# Interface mutations in a nanobody designed against an archaeal PC4 domain protein

The starting design was a 125-residue nanobody (VHH) that lay across the strands of its target, an archaeal transcriptional coactivator p15 (PC4) C-terminal domain-containing protein, and reached an adjoining helix. All structures and binding effects described here were computed, and none was measured. Numbering is sequential along each chain and follows no antibody scheme.

Target sequence: MANRPIKKFKSGSLEAAIWFNERENNGEIVGFKTVSLKKSWKDKEKDVWRNETLNIRKQDIAKLLVILNKVQEELLLNKEDNENE

Starting nanobody sequence: QVQLQESGGGLVQAGGSLRLSCAASGRTYSIEFMGWFRQAPGKEREFVATIIWSEGDTYYTDSVKGRFTISRDNAKNTVYLQMNSLKPDDTAVYYCAAIVEDEDNEDEWIYKYYWGQGTQVTVSS

Predicted structure:
Amino acid sequence: MANRPIKKFKSGSLEAAIWFNERENNGEIVGFKTVSLKKSWKDKEKDVWRNETLNIRKQDIAKLLVILNKVQEELLLNKEDNENE
Amino acid sequence: QVQLQESGGGLVQAGGSLRLSCAASGRTYSIEFMGWFRQAPGKEREFVATIIWSEGDTYYTDSVKGRFTISRDNAKNTVYLQMNSLKPDDTAVYYCAAIVEDEDNEDEWIYKYYWGQGTQVTVSS
């Protein structure tokens, strides 16, 4: 088996999964991990579940943490502005 | 930098059982997974079972689920494959594998496989 989930992390409608995969390089088998981030929601009109998935590279993990943290800080500042009005 | 030694293969009648062992030596602290693959004559090597070394989680190919059990003894750096209800289709050379991360790649999570010499399992009808 080349593709299999090896660990999943879920928070509400968000799920991150780590997958183990195999590929051949010059007759040698090489393993590699990939990461997916899935967001799910229910389509109320059709009563079905839908999702979107982002594939995340090794170098992108730290970048995502930084930019999402910055988004959260910005939204906090906007909340303070609204309270003052 | 990991060496693997399989044992426990042999000839058995259909419905019988065998237990394979694989002892790892060398840089065993770096092993993330150990597992078993098999290769029948004229066929490609196929995945059979793996175990995550630190957590003990196991994965099996569909054709062996319920019949084969992989287990580990971390103190001995040894993985086992208990094979029950053997069928002639299980006849193959069984290879132990140790799977180790190549930590130097910044772009991808890459893993190198170390292989044992293989042990023959023959299931007669």

CDR3 supplied most of the interface. Its Trp109 packed against target Lys33, Val35, Arg57, Lys58 and Ile61, while Ile99, Tyr111 and Tyr113 gathered around target Phe20, joined by Phe33 from CDR1. Binder Glu32, Glu55 and Glu108 formed salt bridges with target Lys33, Lys7 and Arg23, respectively. Each mutant was made from and compared with the baseline, meaning the best design up to that point.

## 1. E101F, E106Y and Y113M

Together, E101F, E106Y and Y113M had a strongly negative predicted effect. In CDR3, Tyr113 had packed against target Phe20, Glu22 and Ile29 and hydrogen-bonded to Glu22, whereas both glutamates only grazed the target helix. Methionine lacks the ring and hydroxyl, but the mutant had no reliable pose and no mutation could be singled out.

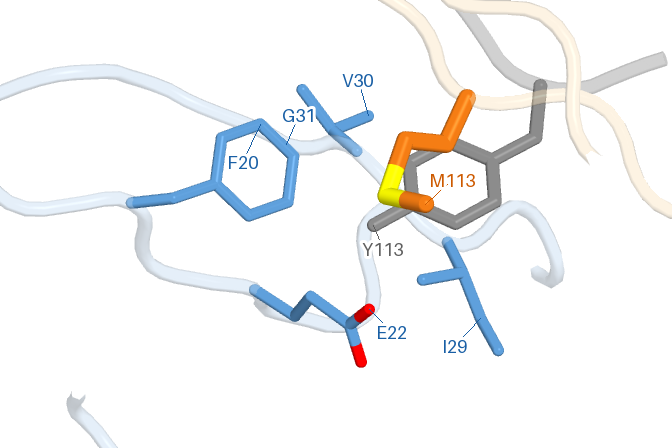
Y113M, with the old side chain in gray, the new one in orange, and target Phe20, Glu22, Ile29, Val30 and Gly31 in blue. Only one of the repeated predictions is pictured each time, with dashes for its possible hydrogen bonds; the text counts only contacts that most of the models share.

## 2. E103D, D107Q and W109L

The predicted effect of E103D, D107Q and W109L was strongly negative. Binder Glu103 and Asp107 had been peripheral, but Trp109 had spanned from target Lys33 and Val35 to Ile61 on the helix. Leucine may be too small to cover that surface, although no dependable complex emerged to show it.

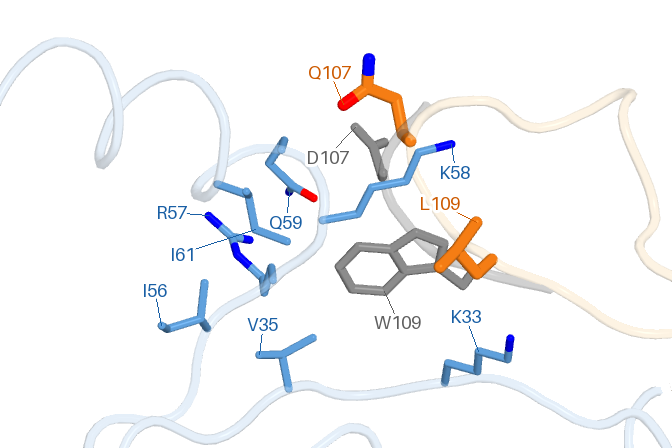
W109L and D107Q near target Lys33, Val35, Arg57, Lys58, Gln59 and Ile61.

## 3. Y59H and Y111G

Pairing Y59H with Y111G gave a large negative predicted effect. Tyr59 in CDR2 had rested on target Arg4 and Ile6, and binder Tyr111 had covered target Phe20 while sharing a backbone hydrogen bond with target Gly31. The mutant could not be placed reliably. Glycine removes the ring and may also loosen the paired backbone.

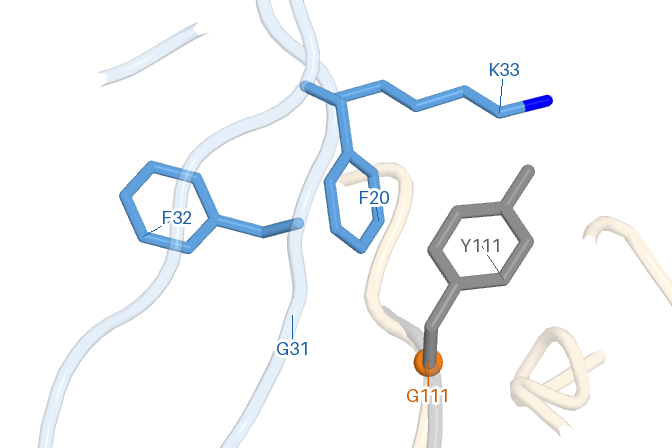
Y111G beside target Phe20, Gly31, Phe32 and Lys33.

## 4. Y113W

Y113W alone had a negative predicted effect. The binder's tyrosine had fitted among target Phe20, Glu22 and Ile29, whereas tryptophan left the pose uncertain. Aromatic character was apparently insufficient, perhaps because the larger indole could not reproduce the fit or the hydrogen bond to Glu22.

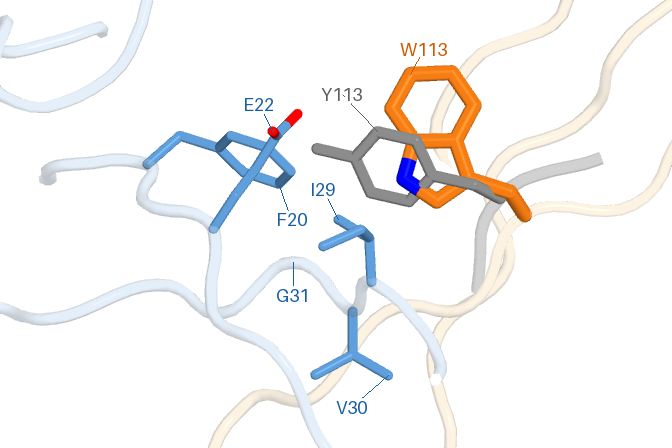
Y113W among target Phe20, Glu22 and Ile29.

## 5. D107L and Y113H

For D107L with Y113H, the predicted effect was strongly negative. Binder Asp107 had only brushed target Lys58 and Gln59, making the loss of binder Tyr113 the likelier cause, since histidine offers less hydrophobic surface and a shorter reach. No trustworthy pose was available to check this.

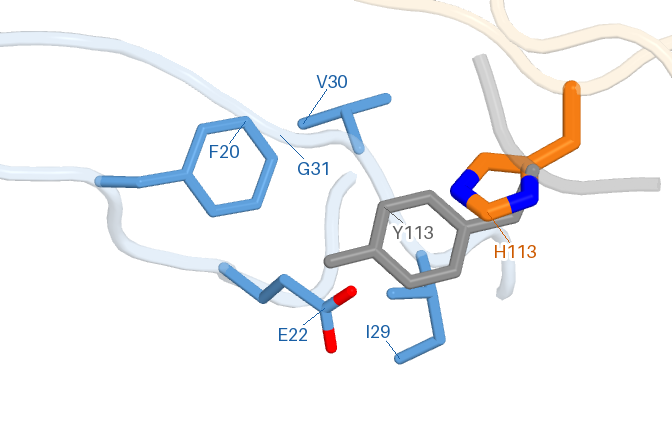
Y113H next to target Phe20, Glu22 and Ile29.

## 6. Y111W

The single mutation Y111W produced a large negative predicted effect. Binder Tyr111 had lain against target Phe20, Gly31 and Lys33, and its replacement left no well-defined complex. A bulkier ring may not fit where the two backbones come close enough to hydrogen-bond.

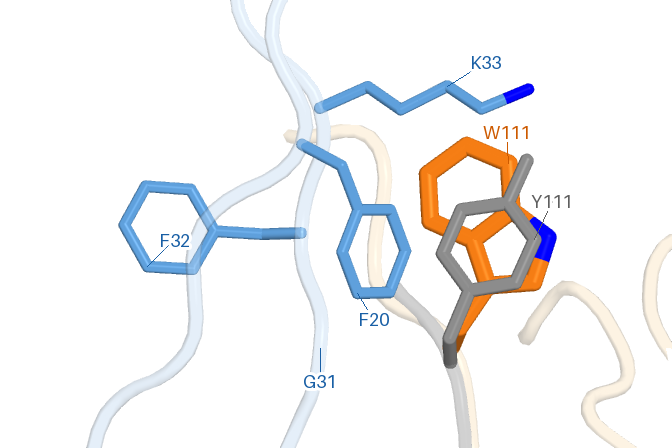
Y111W with target Phe20, Gly31, Phe32 and Lys33.

## 7. T50I and Y111F

T50I and Y111F had a positive predicted effect, and both entered the baseline. Binder Phe111 lost the hydrogen bond to target Lys33, but kept the tyrosine's packing and backbone bond and added contact with target Phe32. In CDR2, Ile50 reached target Met1, whereas threonine had made no steady contact. Either gain in nonpolar packing could have been responsible.

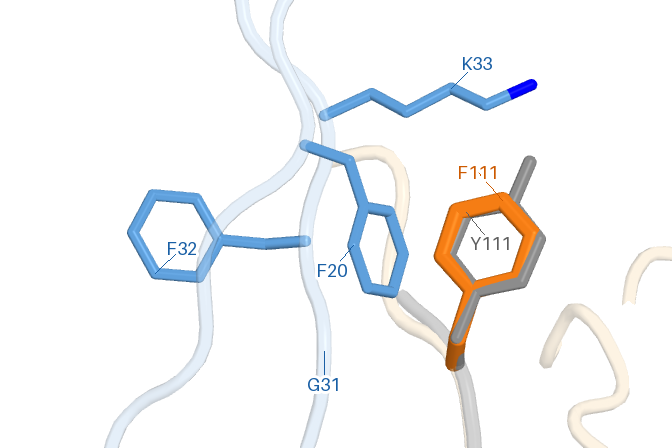
Y111F alongside target Phe20, Gly31, Phe32 and Lys33.

## 8. F33Y

The predicted effect of F33Y was negative. This CDR1 ring still packed against target Phe20, but binder Tyr59 lost its packing with target Arg4 and Ile6. In this background, accommodating the hydroxyl may have shifted the neighbouring CDR2.

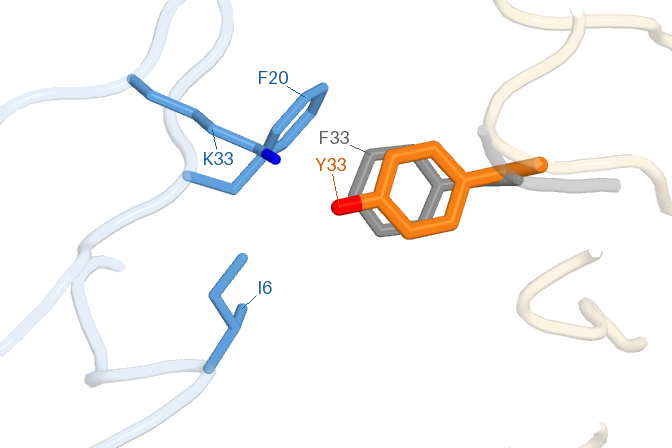
F33Y near target Ile6, Phe20 and Lys33.

## 9. F33Y and E55D

Combining F33Y with E55D gave a negative predicted effect. Binder Tyr33 stayed on target Phe20, but the shorter Asp55 scarcely reached target Lys7, giving up the salt bridge. Binder Tyr59 again lost its packing, and framework Phe47 left target Met1, suggesting a loosened hold on the target's N-terminal segment.

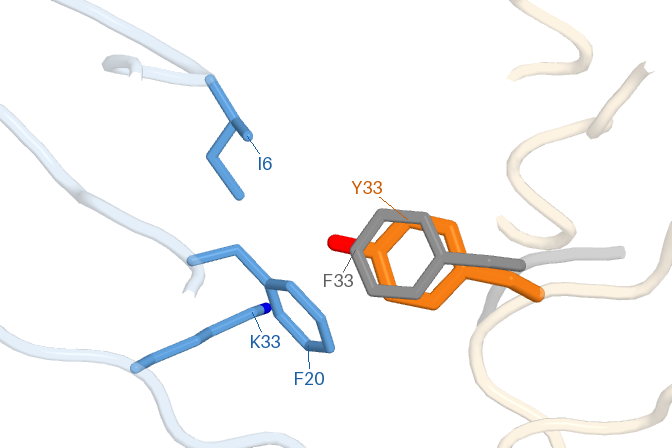
F33Y in the double mutant, with target Ile6, Phe20 and Lys33.

## 10. F33H, E108R and F111K

F33H, E108R and F111K were strongly negative in their joint predicted effect. Both binder phenylalanines had contacted target Phe20, and binder Glu108 had paired with target Arg23. No credible pose remained, plausibly because hydrophobic packing was removed while positive charge was added opposite a basic surface.

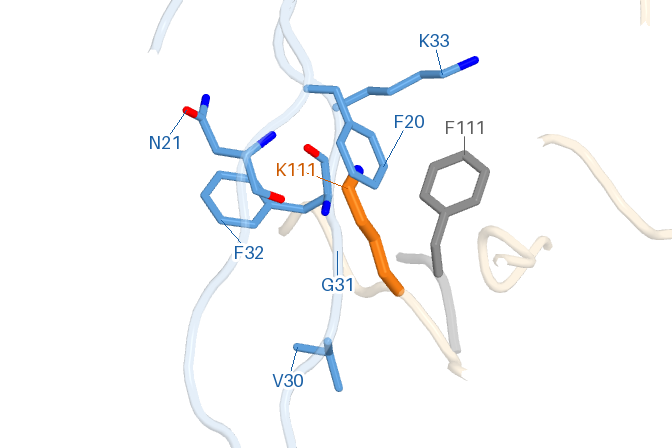
F111K, with the mutant overlaid on the earlier design's pose, near target Phe20, Gly31, Phe32 and Lys33.

## 11. E32I and F33W

E32I with F33W had a large negative predicted effect. Neither new CDR1 residue held a steady contact, so their salt bridge to target Lys33 and packing against target Phe20 disappeared. Contacts with target Met1, Arg4 and Lys7 were lost elsewhere. Isoleucine cannot pair with a charge, and tryptophan may have pushed this side of the binder away.

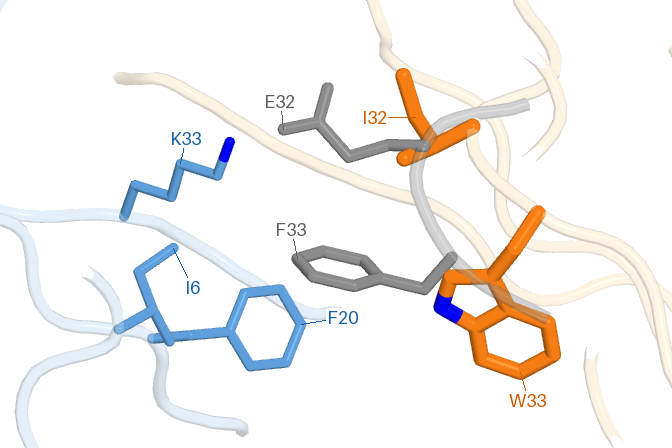
F33W and E32I with target Ile6, Phe20 and Lys33.

## 12. E103V and Y113I

The predicted effect of E103V and Y113I was strongly negative. Binder Glu103 had made only glancing contact with target Lys58, while Tyr113 had engaged target Glu22 and Ile29. The mutant's placement was unresolved, but a branched aliphatic side chain would supply neither tyrosine's flat face nor its hydrogen bond.

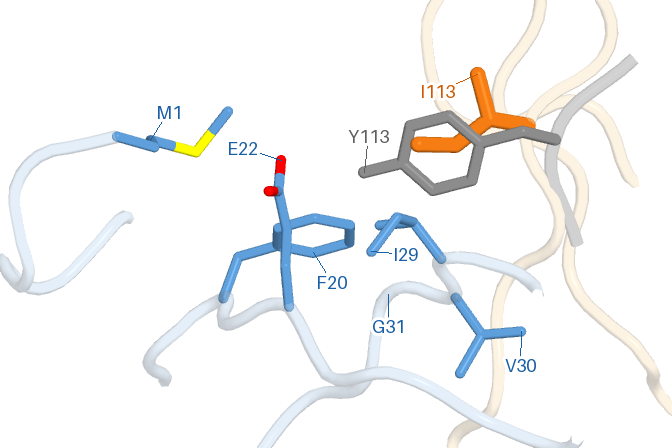
Y113I beside target Met1, Phe20, Glu22 and Ile29.

## 13. E32D and F111Y

E32D and the reversion F111Y gave a negative predicted effect. Binder Tyr111 regained its hydrogen bond to target Lys33 but lost contact with target Phe32. Binder Asp32 made no salt bridge to that lysine, probably because it was too short. Either mutation could have contributed.

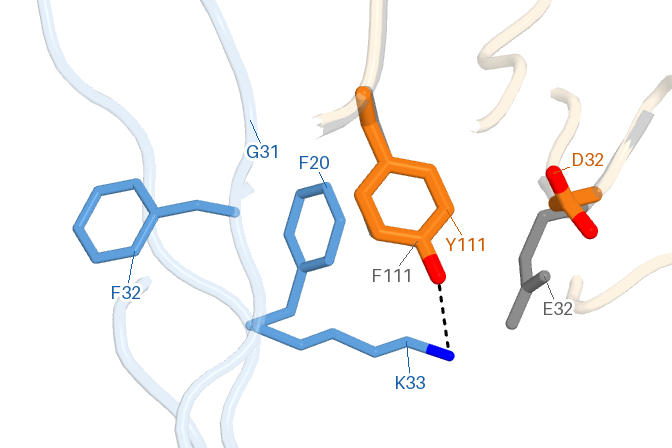
F111Y and E32D near target Phe20, Gly31, Phe32 and Lys33.

## 14. E55D

On its own, E55D had an essentially neutral predicted effect and was not retained. Aspartate kept the CDR2 salt bridge to target Lys7, suggesting that either acid could reach the flexible lysine in this background.

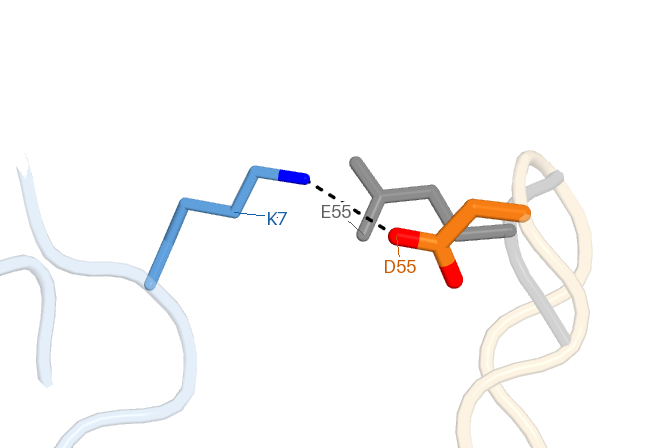
E55D opposite target Lys7.

## 15. F33Y, I52D and E101Y

The predicted effect of F33Y, I52D and E101Y was positive, and this mutant became the baseline. Binder Tyr33 packed against target Lys33 as well as Phe20. Binder Tyr101 hydrogen-bonded to target Lys58, which glutamate had only skimmed, and binder Glu108 gained a backbone hydrogen bond to the same lysine.

In CDR2, Ile52 had lightly touched target Ile6, whereas Asp52 had no steady partner, and Tyr59 lost its packing against target Arg4. Because F33Y alone had been unfavorable, the accompanying mutations presumably outweighed its cost or changed its surroundings.

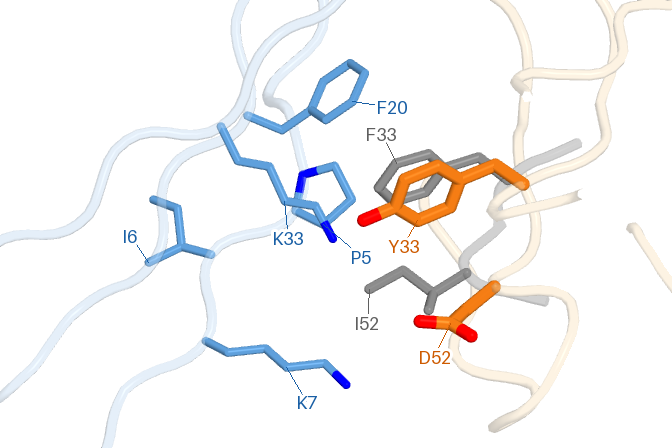
F33Y and I52D with target Pro5, Ile6, Lys7, Phe20 and Lys33.

## 16. W109E

W109E had a strongly negative predicted effect. The binder's indole had packed against target Lys33, Val35, Arg57, Lys58 and Ile61, and glutamate gave no reliable pose. Despite its basic residues, this site appeared to need a broad nonpolar surface more than an opposite charge, consistent with the long aliphatic stems of lysine and arginine.

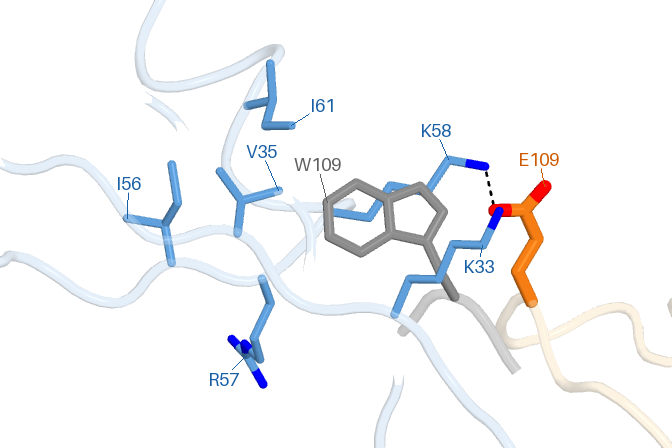
W109E among target Lys33, Val35, Ile56, Arg57, Lys58 and Ile61.

## 17. N105E and F111K

With N105E and F111K, the predicted effect was large and negative. Binder Asn105 had made a backbone hydrogen bond to target Lys58, and Phe111 had lain against target Phe20, Gly31 and Lys33. The new arrangement was uncertain. A lysine beside target Lys33 was a plausible cause, although it was not tested alone.

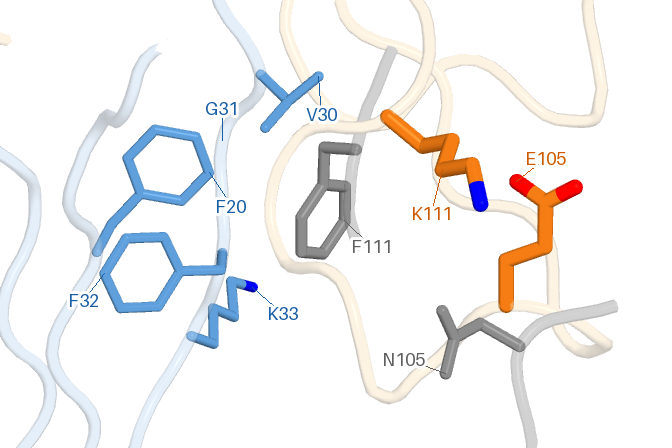
F111K and N105E, with the mutant overlaid on the earlier design's pose, near target Phe20, Gly31 and Lys33.

## 18. E55D

Made on the baseline from mutant 15, E55D had a positive predicted effect and was carried forward. The salt bridge to target Lys7 persisted, and binder Glu32 gained packing against target Lys33. These similar contacts did not clearly explain why a previously neutral mutation now helped.

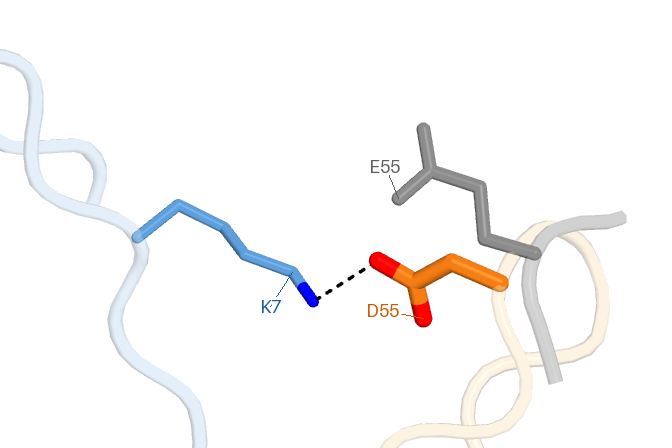
E55D beside target Lys7.

## 19. D57S

D57S was about neutral in predicted effect, leaving the baseline unchanged. Asp57 in CDR2 had formed a salt bridge with target Lys7, whereas serine made no steady contact. Binder Asp52 and Asp55 also paired with that lysine and may have made the bridge dispensable.

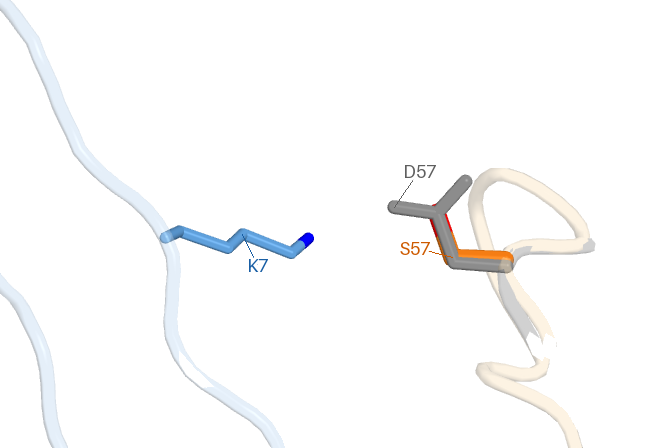
D57S near target Lys7.

## The final design and what the predictions favored

The best design was mutant 18, which carried F33Y, T50I, I52D, E55D, E101Y and Y111F. Their combined predicted effect relative to the start was strongly positive, and the interface was modelled with confidence.

Final nanobody sequence: QVQLQESGGGLVQAGGSLRLSCAASGRTYSIEYMGWFRQAPGKEREFVAIIDWSDGDTYYTDSVKGRFTISRDNAKNTVYLQMNSLKPDDTAVYYCAAIVYDEDNEDEWIFKYYWGQGTQVTVSS

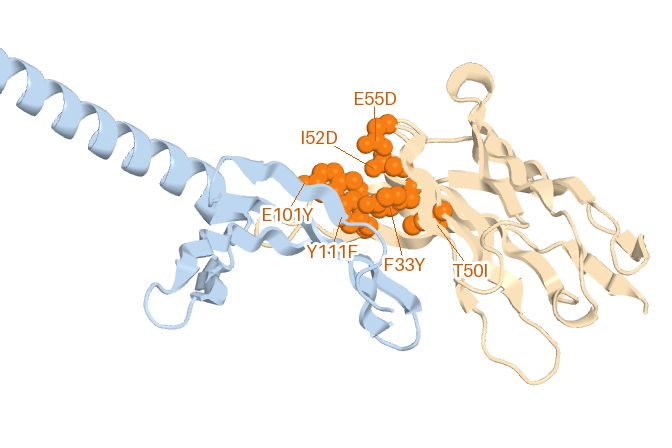
The whole final complex, with the target in pale blue, the binder in pale orange and side chains that differ from the start as orange spheres.

The predictions favored an aromatic CDR3 core, anchored by backbone hydrogen bonds to target Gly31 and Lys33. Binder position 109 called for tryptophan between the target's strand and helix. Position 111 suited a six-membered ring against target Phe20, with phenylalanine present in the better designs, and position 113 favored tyrosine beside target Glu22 and Ile29.

Around this core, the predictions favored acids facing the target's basic residues: binder Glu32 at target Lys33, binder Glu108 at target Arg23, and CDR2 aspartates around target Lys7, of which Asp57 was expendable. Binder position 33 accepted phenylalanine or, alongside Asp52 and Tyr101, tyrosine, with Tyr101 adding a hydrogen bond to target Lys58.

The changes to avoid were replacing the core rings with small, aliphatic or charged side chains, enlarging binder positions 33, 111 or 113 to tryptophan, and probably adding positive charge or shortening Glu32. Several of these appeared only in combination, and the predicted value of subtler mutations such as F33Y and E55D depended on the residues that accompanied them.